# Mutations at the interface of a nanobody and a Lacibacter SPOR domain-containing protein

The starting design was a 118-residue nanobody (VHH), modelled with its three CDRs and part of its framework against helices and adjoining loops of a SPOR domain-containing protein from Lacibacter. All structures and outcomes described here were computed, and none was measured.

Target sequence: MQIKKIIYTILLPVVLAACTGPKTTTSAPPKEKTVTKKMVNGYQLQVLNTTDRTEALNAKSLLLTKYPQQKTFLMYQSPYYKIRFGNFLTQTEALSYQKKVKTHFTNVFVIPAKFEIKVRE

Starting design: QVQLVEYGGGSVQAGGYLRLSCVASGSTFRPFLWGWYRQAPGKERELVASILSSGRASYADSVKGRFTISRDNAKNTVYLQMNSLKPEDTAVYYCAAYIIRSGLSTYWGQGTQVTVSS

Here is the predicted structure of the unmutated complex.
């Protein structure tokens, strides 16, 4: 008892339609914004210069807590730990923050500095 | 809860001296930074002297050579020795303590009046 499966060969008519459609779209991928780092001249505050690493870390914690929108840097130049504060493009801004930081530390100096900034194109 | 109490305020003639103290209670953590501040009527509060846990002291220019800050870590106490007092030193004097545990906490005393008469 054999069930003969009739295989129908489906002859699809190959319609060669000329592609007269629109040319390739000129939509390039959206250009990504690039972020570059530039070294610029500006100002920082020198807040503390100590041989005690724990003192430096505590001063950094104070500054980060009181001024969370500003950067605070711990630098080591043997035998001293130095706390530097902020990256200021202008002396006017640095002097404004010097007044604020002087409410916690008496010996705060504006110093010239070079630092990176991120530039979007 | 940390509490700061100032002692040693009062009235003195110009050229005299006073010694302030400030005692911190209610904390097992020692302040990493103490400050003495003063506020004269109609003026903003200003930092006069500060002392770090190492004992390193710093002073405002207006008091250098006349005032000495010191600390006793065992007693959780900060002192301000004020010599050669001037009428311009008349103010309410406040101590502040900066304590770091899991974060920064700042504590203030109630203030003590210092009056220097000419």
């Amino acid at each position: 008892m054999q069930i003969k499966k009739i295989i129908y060969t489906i002859l699809l008519p190959v319609v060669l339609a000329a592609c007269t459609g629109p040319k390739t779209t000129t939509s390039a991928p959206p250009k990504e914004k690039t972020v570059t780092k530039k070294m610029v001249n500006g100002y920082q505050l020198q807040v503390l210069n100590t041989t005690d690493r724990t003192e430096a870390l505590n001063a950094k914690s104070l500054l980060l807590t009181k001024y969370p929108q500003q950067k605070t840097f711990l630098m080591y130049q043997s035998p001293y730990y130095k706390i530097r504060f902020g990256n200021f493009l202008t002396q006017t801004e640095a002097l404004s923050y010097q007044k604020k930081v002087k409410t916690h530390f008496t010996n705060v100096f504006v110093i010239p500095a070079k630092f990176e900034i991120k530039v979007r194109e | 809860q940390v509490q700061l109490v100032e002692y040693g305020g009062g009235s003195v003639q110009a050229g005299g001296y006073l010694r302030l103290s400030c005692v911190a209670s209610g904390s097992t953590f020692r302040p990493f930074l103490w400050g003495w501040y003063r506020q004269a009527p109609g003026k903003e509060r200003e930092l006069v002297a500060s002392i770090l846990s190492s004992g390193r002291a710093s002073y405002a220019d207006s008091v250098k050579g006349r005032f000495t800050i010191s600390r006793d870590n065992a007693k959780n106490t900060v002192y301000l020795q004020m010599n050669s007092l001037k009428p311009e030193d008349t103010a309410v004097y406040y101590c502040a303590a900066y304590i770091i545990r899991s974060g920064l906490s700042t504590y203030w005393g109630q203030g003590t009046q210092v009056t220097v008469s000419s």

Numbering is sequential along each chain rather than by an antibody scheme. Binder residues F32, Y98, I100 and L104 covered a helical stretch of the target from N58 to K66, while binder L52, S54 and R56 gathered around target E55. Binder L33, Y37, L47 and S58 met a second target segment, T103 to N107.

Each design was made from, and compared with, the best so far, called the working design. Mutations were carried forward only where stated.

## 1. R56F

The binder mutation R56F left the ranking about unchanged. In CDR2, the arginine had formed a salt bridge with target E55 and a hydrogen bond with target T50, whereas phenylalanine found no lasting partner. These arginine contacts therefore seemed to contribute little net benefit.

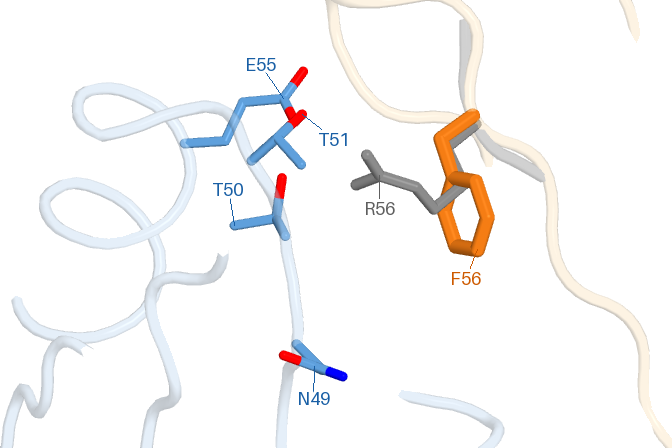
Binder R56F, with the old side chain in gray, the new one in orange, and target N49, T50, T51 and E55 in blue. Here and below, any dashes link polar atoms that lie close in one sampled model; a bond that most other predictions lack is treated as absent in the text.

## 2. Y98I and T106R

A design combining Y98I and T106R in CDR3 ranked far worse. Binder Y98 had rested on target L62 and hydrogen-bonded to target H104, and binder T106 had hydrogen-bonded to target K66. The mutant could not be placed reliably on the target. Isoleucine lacks the reach and hydroxyl of tyrosine, a possible cause, although this comparison did not separate the mutations.

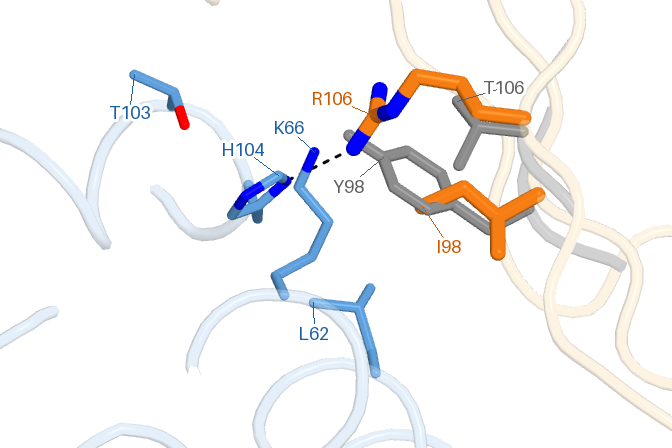
Binder Y98I and T106R with target L62, K66, T103 and H104.

## 3. Y98W

With Y98W alone, the design ranked far worse, and its binding arrangement was uncertain. Tryptophan is aromatic but bulkier than tyrosine and has no hydroxyl. It may have been unable to fit against target L62 while also supplying the hydrogen bond to target H104.

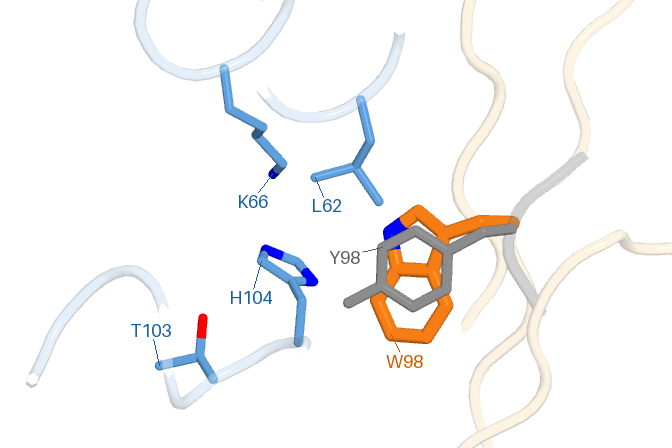
Binder Y98W beside target L62, K66, T103 and H104.

## 4. L52I

The CDR2 mutation L52I ranked far worse. Leucine had packed against target E55, but no dependable complex emerged with its isomer. Isoleucine branches closer to the backbone, so the result suggested a sensitivity to side-chain shape even when size and hydrophobicity were preserved.

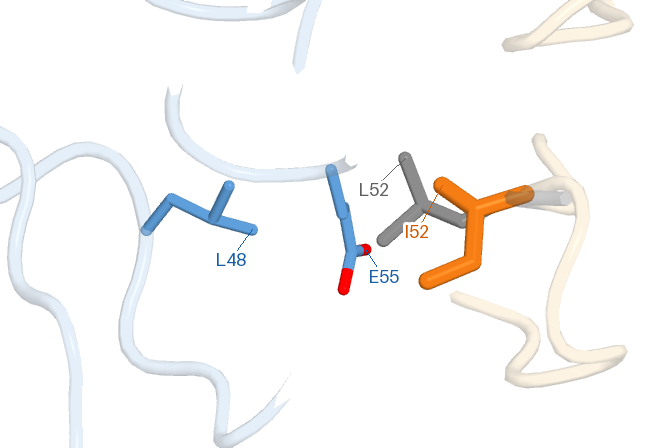
Binder L52I with target L48 and E55.

## 5. A57T

Introducing A57T into CDR2 made the design rank worse. Neither alanine nor threonine made a persistent contact with the target. The hydrogen bond from binder T106, in CDR3, to target K66 disappeared, but the contacts did not reveal how the mutation might have caused this.

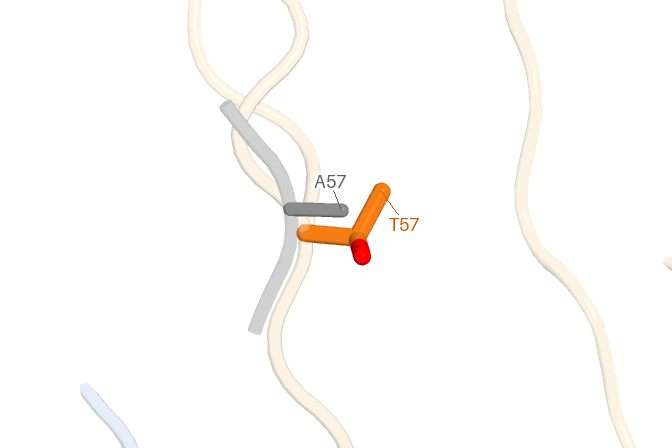
Binder A57T, with no target residue near enough to be drawn.

## 6. S58Y and T106S

Together, the binder mutations S58Y and T106S ranked far worse. S58, in CDR2, had lain against target T106 and hydrogen-bonded to target N107, while the binder's own T106 had engaged target K66. The new model was too uncertain for its contacts to be read. Tyrosine might have crowded the target loop, but neither mutation was tested alone.

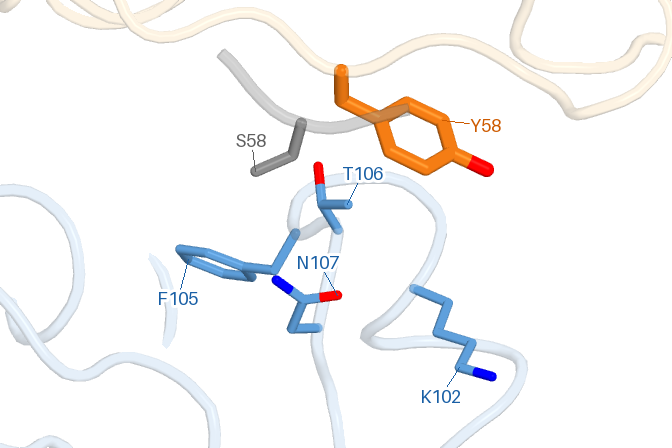
Binder S58Y near target K102, F105, T106 and N107.

## 7. F32G

The design carrying F32G in CDR1 ranked far worse. The phenylalanine ring had covered target N58, A59 and L62, and without it the nanobody had no well-defined placement. Glycine removes the side chain and loosens the backbone, either of which could have undermined packing on this helix.

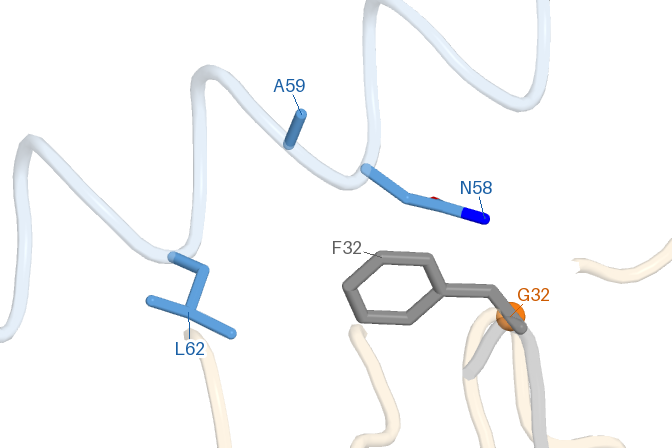
Binder F32G with target N58, A59 and L62.

## 8. S58D and L104P

Pairing S58D with L104P gave a design that ranked far worse, with no trustworthy model of the complex. Binder L104, in CDR3, had leaned on target L62, T65 and K66. Proline could have distorted that loop, or aspartate could have brought an unpaired charge beside target T106 and N107. Their separate effects remained unknown.

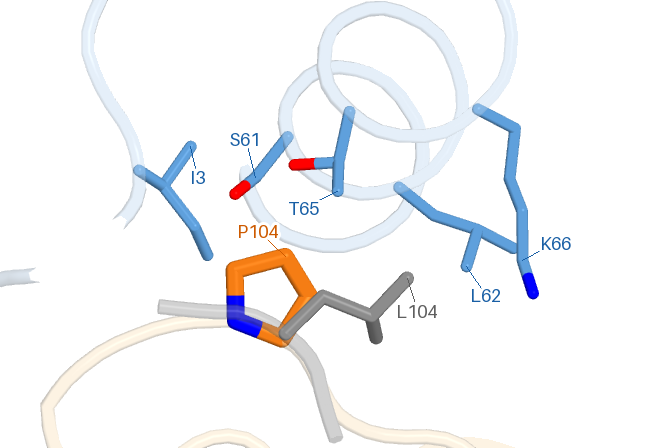
Binder L104P with target residues including S61, L62, T65 and K66.

## 9. L52F

The L52F design ranked far better and became the working design. Phenylalanine retained leucine's packing against target E55 and also reached L48, on a target strand. The broader hydrophobic contact apparently outweighed the loss of a backbone hydrogen bond from binder S54 to target E55. Taken with L52I, this pointed to a site that accepted bulk, provided the branching lay farther from the backbone.

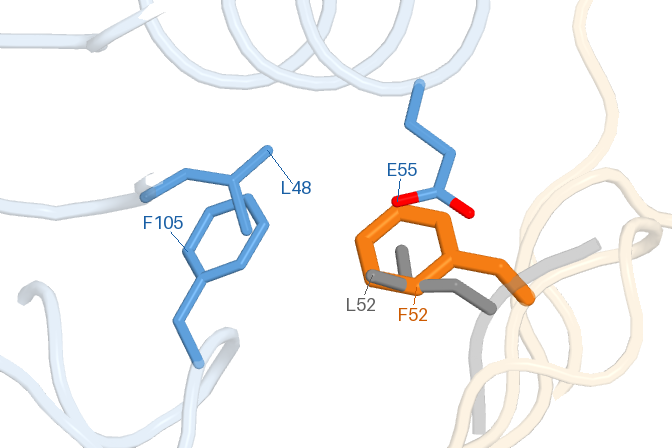
Binder L52F beside target L48, E55 and F105.

## 10. F32Y and L104R

Against the new working design, F32Y with L104R ranked far worse. Binder F32 had contacted target N58 and L62, and binder L104 had contacted target L62, T65 and K66. The replacements could not be positioned with confidence. Both added polarity around target L62, and arginine might also have been repelled by target K66, but neither could be singled out.

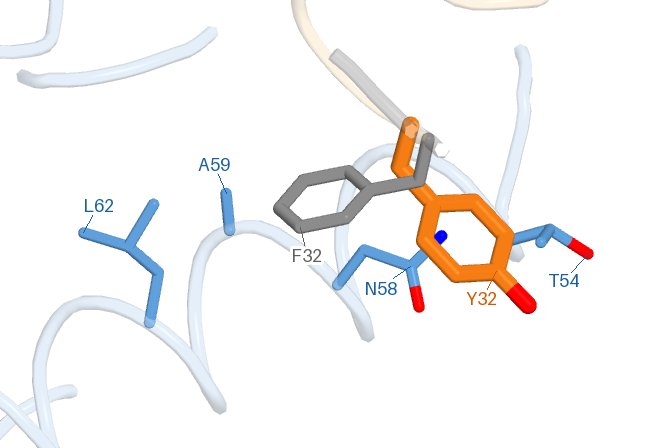
Binder F32Y with target T54, N58, A59 and L62.

## 11. R56S and L104V

The combination of R56S and L104V ranked better, and both were carried forward. Binder S56 replaced arginine's packing and salt bridge at target E55 with a hydrogen bond, and binder S54 gained packing on the same glutamate. Binder V104 kept target L62 and T65, exchanged K66 for S61, and added a backbone hydrogen bond to T65. Smaller side chains may have let both loops settle closer, although the gain could not be assigned to either mutation.

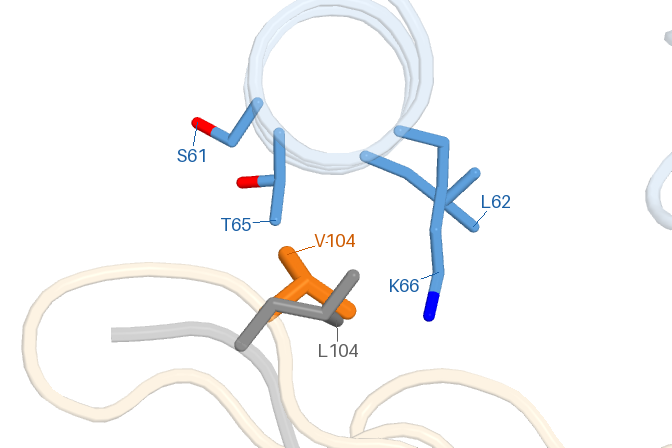
Binder L104V near target S61, L62, T65 and K66.

## 12. S50N

S50N, in CDR2, ranked about level with the working design and was not retained. Serine had only grazed target T106, whereas asparagine hydrogen-bonded to the backbone of target H104. The new bond may simply have repaid the cost of removing water from the amide.

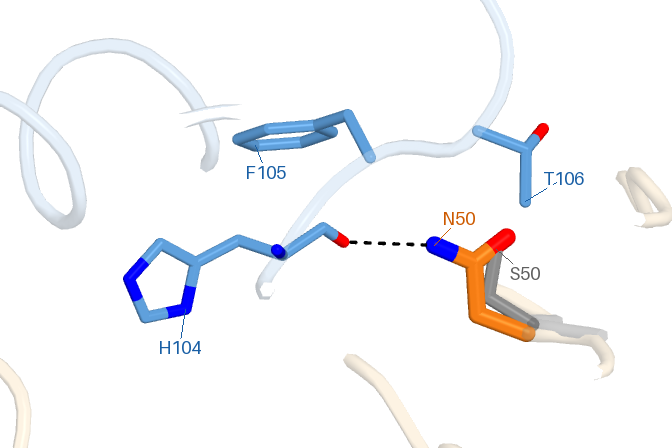
Binder S50N with target H104, F105 and T106.

## 13. L33F

When L33F was introduced into CDR1, the design ranked far worse. In the working design, leucine made only marginal contact with target L62 and H104; with phenylalanine, no reliable arrangement was found. The lost contacts seemed too slight to explain this, though the ring might have crowded its neighbours.

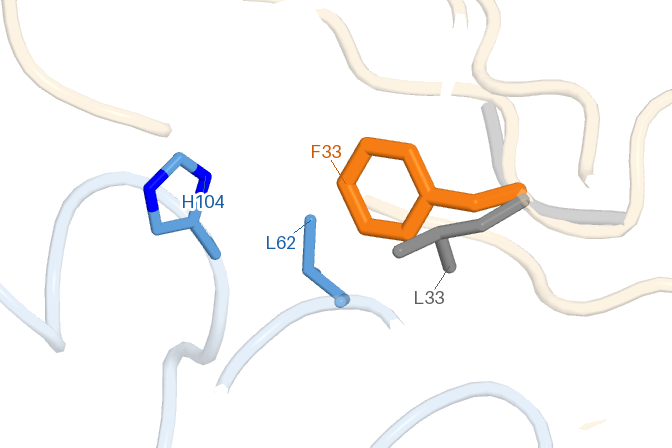
Binder L33F beside target L62 and H104.

## 14. Y59L

The CDR2 mutation Y59L made no appreciable difference to the ranking. Both side chains merely brushed target T106 and N107, consistent with a peripheral position. A hydrogen bond from binder S58 to target T106 was lost without evident cost.

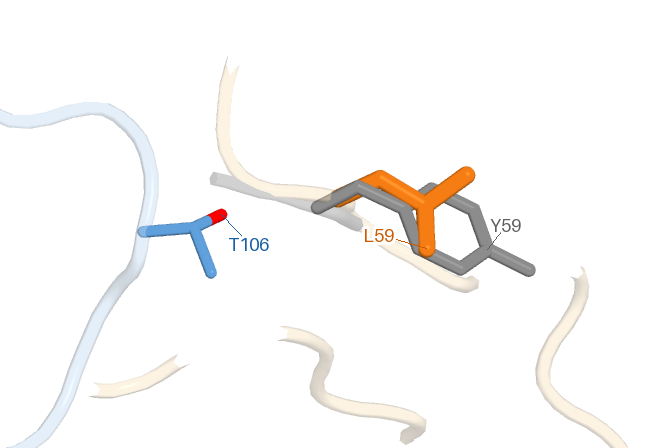
Binder Y59L with target T106.

## 15. S56A and Y59H

The design with S56A and Y59H ranked worse. Alanine lost serine's hydrogen bond to target E55 and scarcely reached that residue, and binder S54 no longer packed against it. Histidine, like tyrosine, only skimmed target T106 and N107. The changes around E55 offered the likelier explanation, but an effect of Y59H was not excluded.

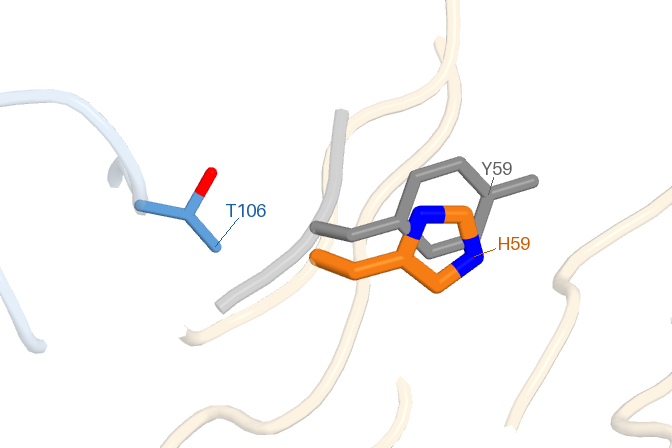
Binder Y59H near target T106.

## 16. T106R

On its own, the binder mutation T106R ranked better and was kept. Threonine's hydrogen bond to target K66 gave way to hydrogen bonds with target H104 and the backbone of target T103, while binder Y98 gained packing on H104. Arginine's length and multiple donor groups probably allowed it to reach this segment. The result also implicated Y98I in design 2, although the surrounding sequence had since changed.

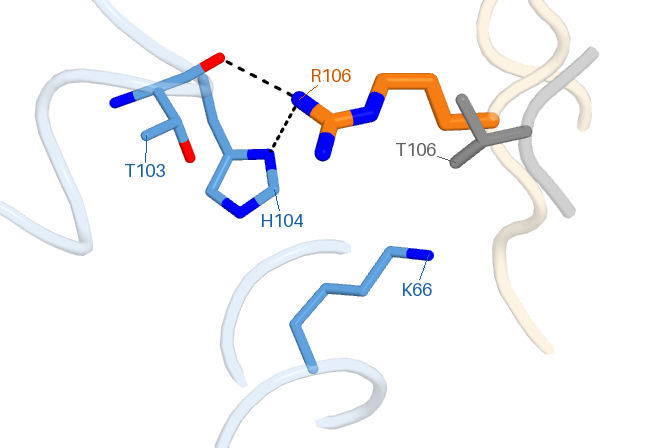
Binder T106R with target K66, T103 and H104.

## Final design and predicted preferences

Design 16, carrying L52F, R56S, L104V and T106R, was the best overall. It ranked far better than the starting design, and its interface was predicted with confidence.

Final design: QVQLVEYGGGSVQAGGYLRLSCVASGSTFRPFLWGWYRQAPGKERELVASIFSSGSASYADSVKGRFTISRDNAKNTVYLQMNSLKPEDTAVYYCAAYIIRSGVSRYWGQGTQVTVSS

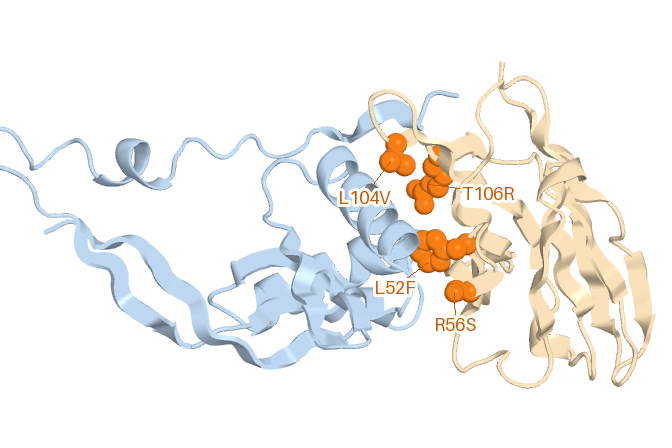
The final complex, with the target in pale blue, the binder in pale orange, and side chains that differ from the start as orange spheres.

Along the target helix around L62, the predictions favored largely nonpolar cover from binder F32, Y98, I100 and V104. Near target L48 and E55, they favored phenylalanine at binder position 52, with small hydrogen-bonding side chains at 54 and 56 in place of a salt bridge. At target T103 and H104, they favored tyrosine at binder position 98 and a long hydrogen-bond donor, arginine, at 106. Framework Y37 and L47 also contacted this segment, and binder E44 formed a salt bridge with target K99, but these residues, like S54 and I100, were never varied.

The predictions disfavored removing the ring at binder position 32, enlarging L33 or Y98, and branching near the backbone at 52 or 57. Tyrosine at 32, isoleucine at 98, tyrosine or aspartate at 58, and proline or arginine at 104 appeared only in paired mutations that ranked far worse, so the case for avoiding each was less certain.